# Side-chain swaps in a minibinder against a DUF6388 family protein

The target was a DUF6388 family protein from Enterobacteriaceae, possibly a single domain of it. Its largely helical site combined hydrophobic patches with charged side chains.

Target sequence: MKTRKQCFEDARQLFISSNQVFIENIQNDAKSIASILGITEDDFINEEVNKAFMKHLDTLPGNSTVRIIEMMAPDEATKKALLLEYYQEISSVLGIPFETYLKENHITL

Starting minibinder, 81 residues: MSIPRIRLKALFAPFIKQFREDYRQYLNDSQRFFNEFYFDPDFDRGNGRPQYYRYRYRGYAFDLPLAFLRLYVRLRRRVRR

Predicted complex (target, then binder):
């Protein structure tokens, strides 16, 4: 079954493929900048791409993780399973019952 | 006076060294967060992990210095033609 991490990676790859001019501009400067920074070209490029992807996620309406699951899940059953997993993780970290988290945040599965 | 051309790199070396160290620390922290947190930026907004939000904000703070560095690199490339 597709995982939440796989959904994030698929969304990241879609962002890369949709923004190739931006990626190419980073690549053109990367050798010189990475040399000045004392890091590898690949580390520099990957971090700049990840920052740009995170900025892109900030433009999405609502919760970015929920939005990514909605866009990248292959079917309704997988979408609901991933949303359930995500909300259970949040409620566990917060130390409150799962059903209480759903009620207080007006979430219907 | 005739020395400044030869030693310009040495004049800026302390700033470059500090910037390298700061960026390497940021890069290591960022890679750790992405590997451990399943790439979930909204978790911290909902009372989850505030340290991820702080690292994300740090990354954006490098954008202006990196923009100047990219300009410098591009201008240097034109001058050397």
């Amino acid at each position: 079954m597709k995982t939440r991490k796989q959904c994030f990676e698929d969304a990241r790859q879609l962002f890369i493929s949709s923004n190739q001019v931006f990626i190419e501009n980073i690549q053109n400067d990367a050798k010189s900048i990475a040399s000045i920074l004392g890091i590898t070209e690949d580390d520099f490029i990957n971090e700049e791409v990840n920052k740009a992807f995170m900025k892109h996620l900030d433009t999405l309406p609502g919760n970015s993780t929920v939005r990514i699951i909605e866009m990248m899940a292959p079917d309704e059953a997988t979408k609901k399973a991933l949303l359930l997993e995500y909300y259970q993780e949040i409620s566990s970290v917060l130390g409150i019952p799962f059903e209480t988290y759903l009620k207080e945040n007006h979430i219907t599965l | 006076m005739s020395i400044p051309r030869i030693r310009l790199k040495a004049l800026f070396a302390p700033f470059i060294k500090q910037f390298r160290e700061d960026y390497r620390q940021y890069l290591n922290d960022s890679q750790r967060f992405f590997n451990e947190f399943y790439f979930d930026p909204d978790f911290d907004r909902g009372n989850g992990r505030p340290q991820y939000y702080r690292y994300r904000y740090r990354g954006y703070a490098f954008d202006l210095p990196l923009a100047f560095l990219r300009l410098y690199v591009r201008l240097r490339r034109r001058v050397r033609r």

The binder's first helix lay against target L37, I39 and E47, its second reached I90 and V93, and its third ran from target D29 past I33 and F44 to D58. All structures and binding changes here were computed rather than measured. Each variant was made from the best design so far, called the template, and compared with it.

## L66Y

Given L66Y, the variant was expected to fall far short of the template in binding. In the third helix, leucine had rested against target F44. Tyrosine also reached target I33 and E48, but its larger, polar ring may have fitted poorly.

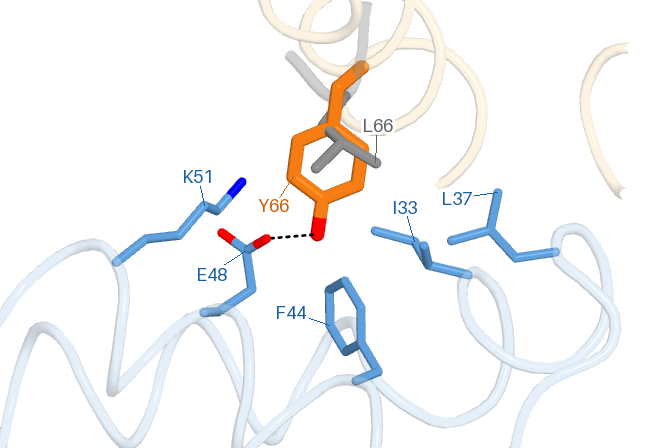
L66Y, with the old side chain gray, the new one orange, and target residues including I33, F44 and E48 blue. Throughout, dashed lines are the polar contacts of just the one model drawn; the text goes by what most predictions agree on, which may be fewer bonds.

## R24K

In terms of predicted binding, R24K was neither a gain nor a loss. Although the pose shifted, lysine preserved this first-helix position's hydrogen bond to the backbone of target G38, suggesting that either donor could serve. The template kept arginine.

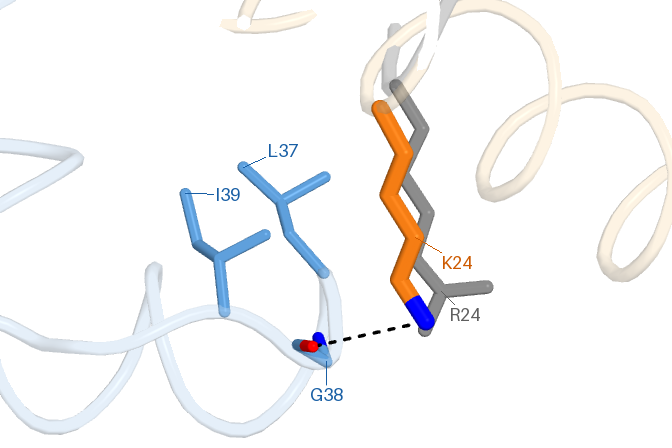
R24K beside target L37, G38 and I39.

## N35V and R76H

The model suggested that N35V with R76H left affinity far lower than before. First-helix N35 had only grazed target K5, and third-helix R76 target S32. The variant could not be placed reliably, and such slight contacts did not explain the loss.

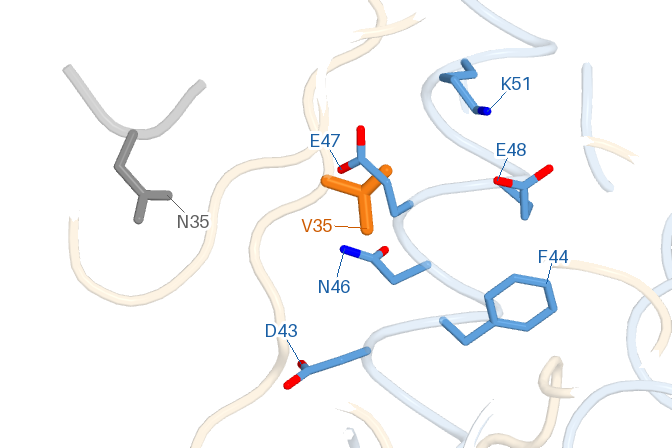
N35V overlaid on the earlier pose, with target F44, E47 and K51.

## Y26V and S30R

Applied to the first helix, Y26V and S30R were predicted to be neutral for binding. Both original residues had hydrogen-bonded to target E47. Valine lost contact, while arginine formed a salt bridge to E47 that perhaps compensated. Neither swap was retained.

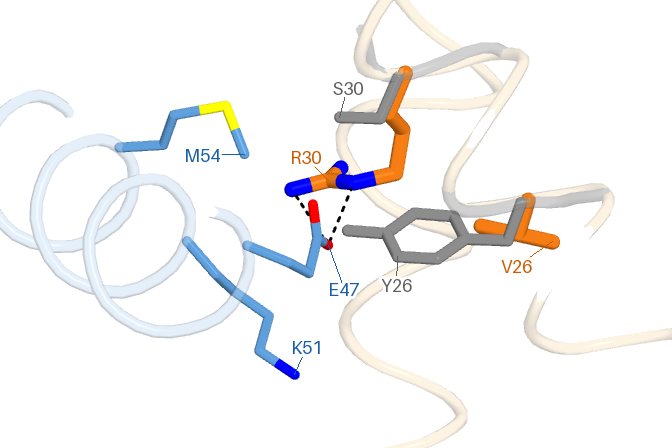
Y26V and S30R near target E47, K51 and M54.

## N47L

With N47L, the variant was expected to equal the template in binding. The second-helix asparagine had skimmed target L94, whereas leucine settled against target I90. This hydrophobic contact brought no evident net benefit, and the swap was set aside.

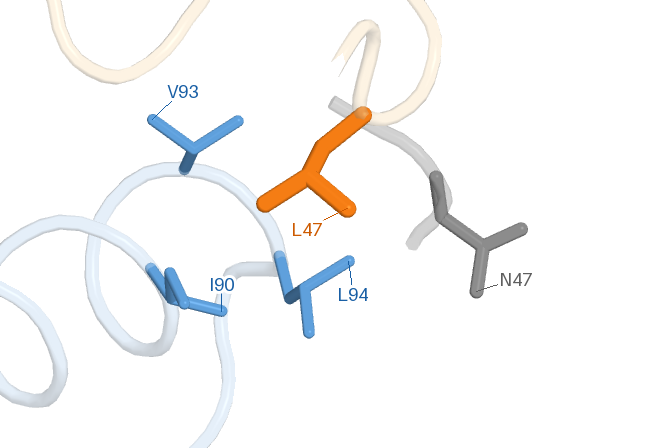
N47L with target I90, V93 and L94.

## G59E and R77Y

For modelled binding, G59E with R77Y was a step backward. The third helix lost both the backbone hydrogen bond from G59 to target K51 and the salt bridge from R77 to target D29. Neither replacement made a firm contact, so either could have been responsible.

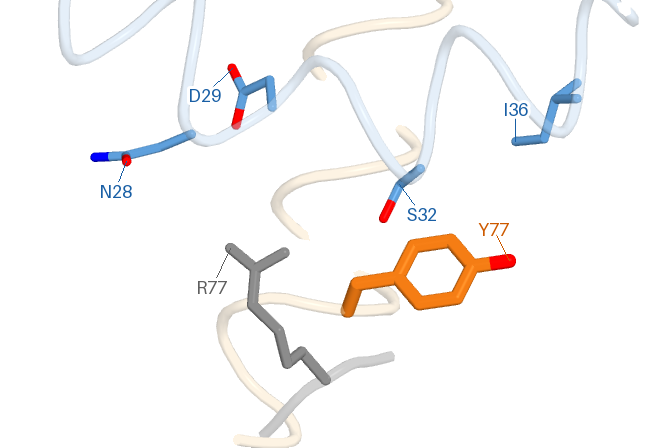
R77Y with target N28, D29, S32 and I36.

## R20Y

The model suggested that R20Y lowered affinity. Tyrosine still lay against target I36 and L37, but lacked arginine's hydrogen bond to the I36 backbone. Binder R24 also lost its bond to target G38, so the first helix was probably less well anchored.

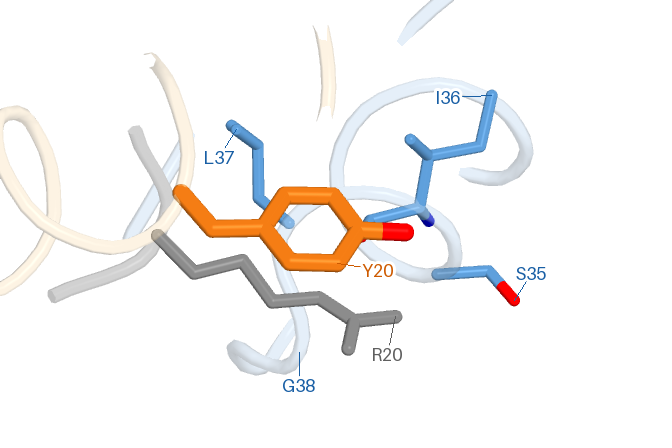
R20Y beside target I36, L37 and G38.

## V73T

Applied to the third helix, V73T was predicted to be neutral for binding. Threonine, similar to valine in size and branching, maintained the contact with target S32, a polar neighbor that plausibly tolerated the hydroxyl. Valine stayed in the template.

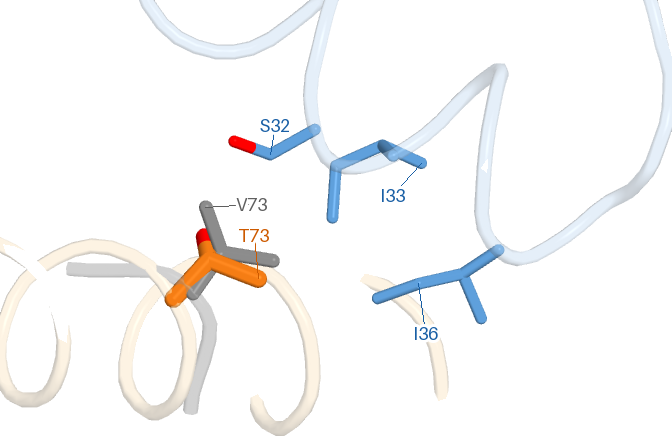
V73T near target S32, I33 and I36.

## Y60K and L69S

Given Y60K and L69S, the variant was expected to bind less well than the template. In the third helix, Y60 had leaned on target K55 and hydrogen-bonded to D58, while L69 had covered target I33 and I36. Lysine held no lasting contact and serine merely brushed I36, but their separate costs were unresolved.

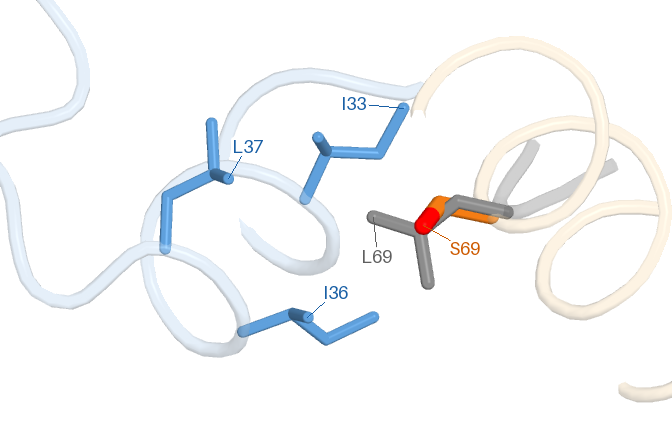
L69S with target I33, I36 and L37.

## L66A

In predicted binding, L66A was a large step backward. Alanine no longer reached target F44, the pose moved, and the first helix lost contacts with target G38 and D43. Together with L66Y, this suggested that the position needed an intermediate-sized hydrophobic side chain.

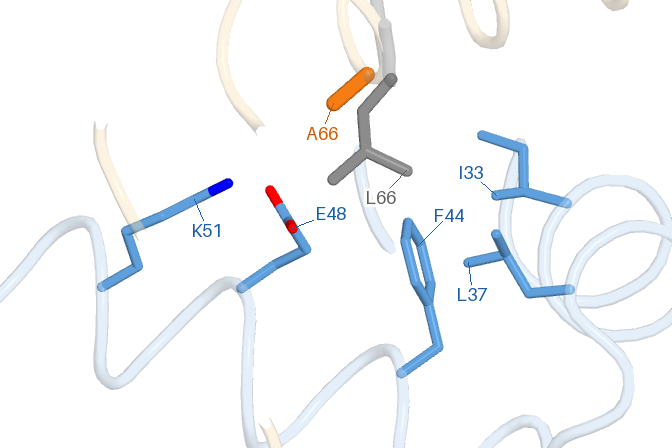
L66A among target I33, L37, F44 and K51.

## Y23K and D42T

The model put affinity far lower after Y23K and D42T, and found no dependable binding arrangement. First-helix Y23 had covered target L37 and I39, an unpromising place for a charge. Second-helix D42 had hydrogen-bonded to target S64 and T65. Either disruption could have mattered.

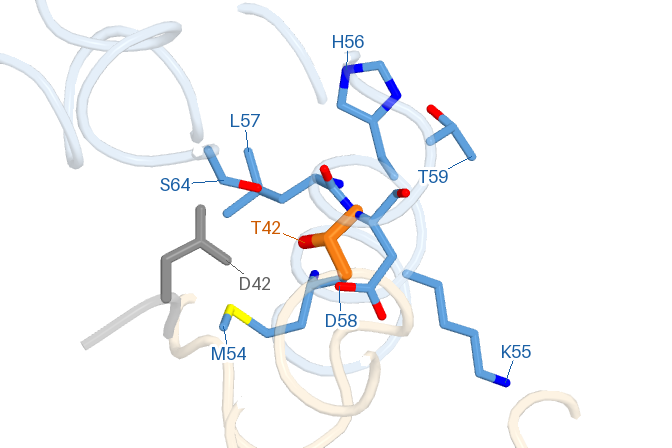
D42T overlaid on the earlier pose, with target L57, D58 and S64.

## F39L

In the loop after the first helix, F39L was predicted to be neutral for binding. Phenylalanine had contacted target F8, while leucine only grazed target R4. The ring seemed dispensable in this template, although it was kept.

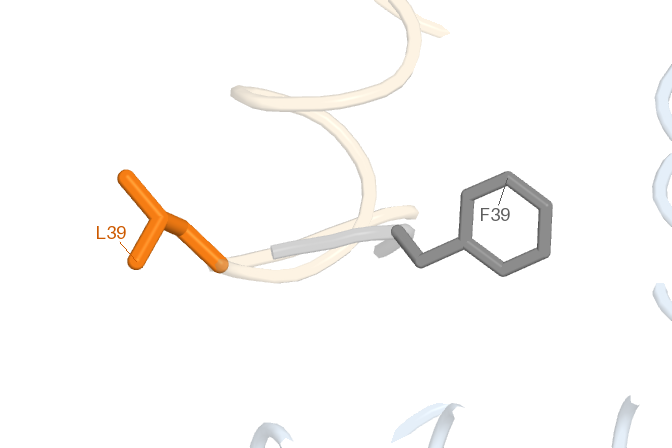
F39L with the old binder overlaid on the new pose and no target residue close enough to draw.

## R74A

Given R74A, the variant was expected to match the template in binding. Alanine gave up a third-helix salt bridge to target D29, perhaps cheaply because binder R70 and R77 also paired with that carboxylate. The swap was not carried forward.

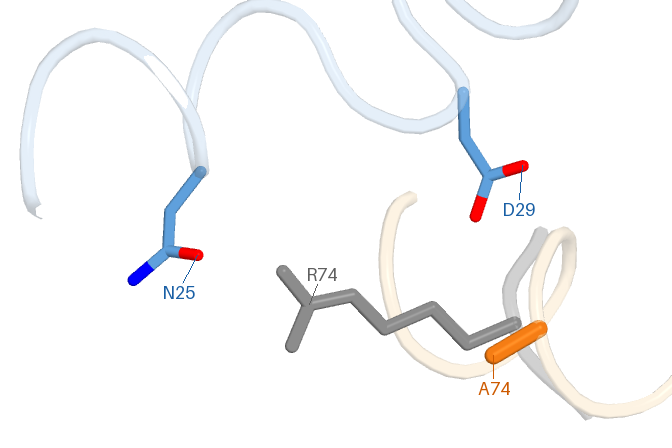
R74A near target N25 and D29.

## L69K

In terms of computed binding, L69K was a major setback. Leucine's contacts with target I33 and I36 disappeared, lysine found no stable partner, and the binder shifted. This hydrophobic patch probably disfavored polar side chains, consistent with the earlier variant containing L69S.

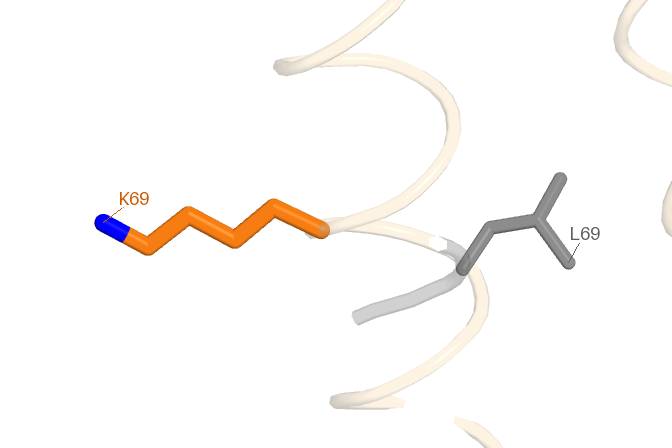
L69K with the old binder overlaid on the new pose and no target residue within drawing range.

## L27F

The model suggested that L27F raised affinity, and this variant became the template. Phenylalanine met the same target residues as the first-helix leucine, I39, D43 and E47, but its broad ring may have covered them better. Elsewhere, binder R70 gained a hydrogen bond to the backbone of target N28, while binder Q31 lost one to target D43.

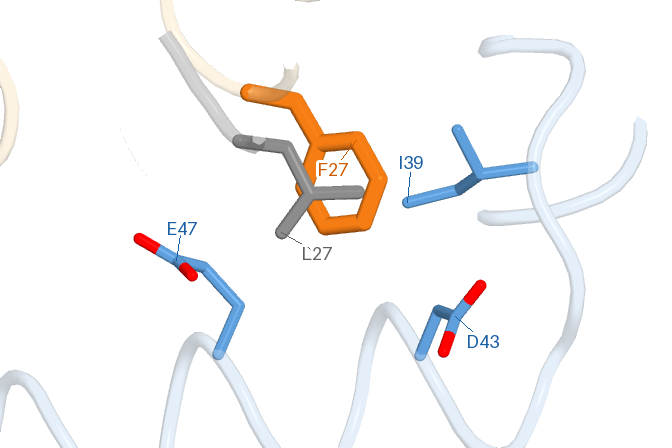
L27F beside target I39, D43 and E47.

## F34M

Applied to this new template, F34M was predicted to benefit binding and was retained. The first-helix phenylalanine now touched only target N50, having lost target M54 when L27F was introduced. Methionine regained M54, possibly because its flexible, nonpolar chain adapted more readily.

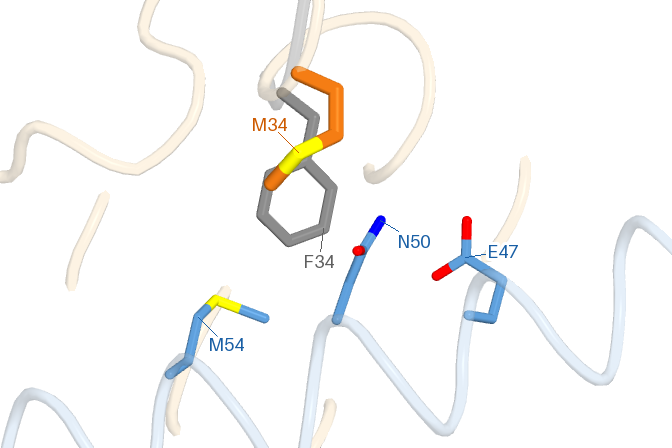
F34M near target E47, N50 and M54.

## D42E and G59V

Given D42E and G59V, the variant was expected to surpass the template in binding, and both swaps were kept. Binder D42 had by now been hydrogen-bonding to target Y86, whereas glutamate made no persistent contact. Glycine had scarcely reached target K51, but valine nestled against K51, M54 and K55. Added nonpolar contact and a steadier third helix were plausible causes, though neither swap was tested alone.

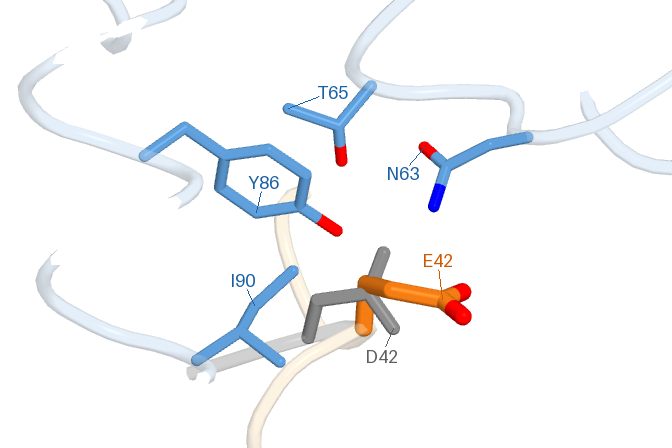
D42E with target N63, T65, Y86 and I90.

## N35Y and D44Q

For predicted binding, N35Y with D44Q was a step back from the template. Neither original residue had a stable target contact. First-helix tyrosine met target K5 and F8 and hydrogen-bonded to E9, while second-helix glutamine bonded to target Y86. However, binder Y38 lost its hold on K5 and E9, so the new tyrosine may have displaced an existing partner.

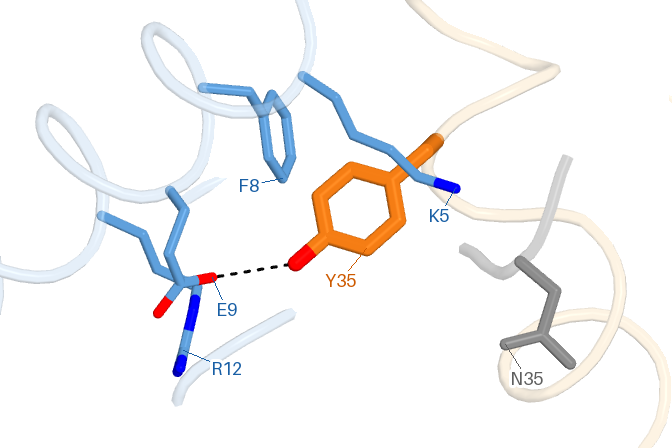
N35Y with target K5, F8, E9 and R12, the old binder overlaid on the new pose.

## The design with L27F, F34M, D42E and G59V

The best design carried L27F, F34M, D42E and G59V. It was predicted to bind far better than the starting minibinder, with a confidently modelled interface.

Final sequence: MSIPRIRLKALFAPFIKQFREDYRQYFNDSQRFMNEFYFDPEFDRGNGRPQYYRYRYRVYAFDLPLAFLRLYVRLRRRVRR

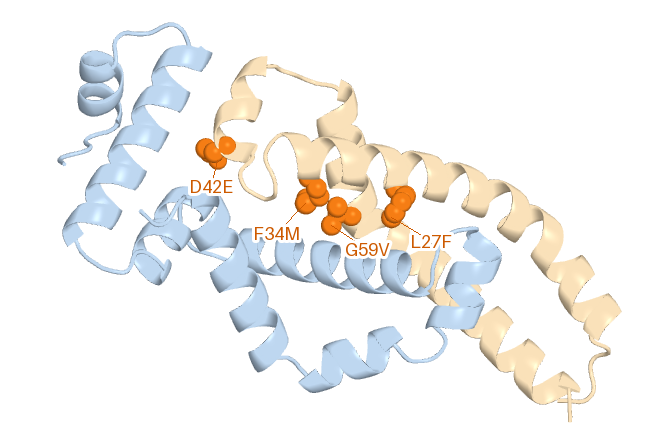
The final complex, with the target pale blue, the binder pale orange and side chains that differ from the start as orange spheres.

## What the target wanted

The predictions favored a hydrophobic center, with binder L66 against target F44 and binder L69 against target I33, I36 and L37. They also favored phenylalanine at binder position 27, methionine at 34, and valine at 59 together with glutamate at 42. Aromatic binder residues Y23 and Y60 appeared worth keeping, though each was changed only in a pair.

Around that center, the favored design used R20 and R24 as hydrogen-bond donors to the target backbone, D63 against target K51 and K55, and third-helix arginines against target D29 and D58. Lysine at binder position 24, threonine at 73 and alanine at 74 were each tolerated.

The predictions argued against a tiny residue or a bulky polar ring at binder position 66, a positive charge at 69, and tyrosine at 20. Extra peripheral contacts alone did not ensure better predicted binding.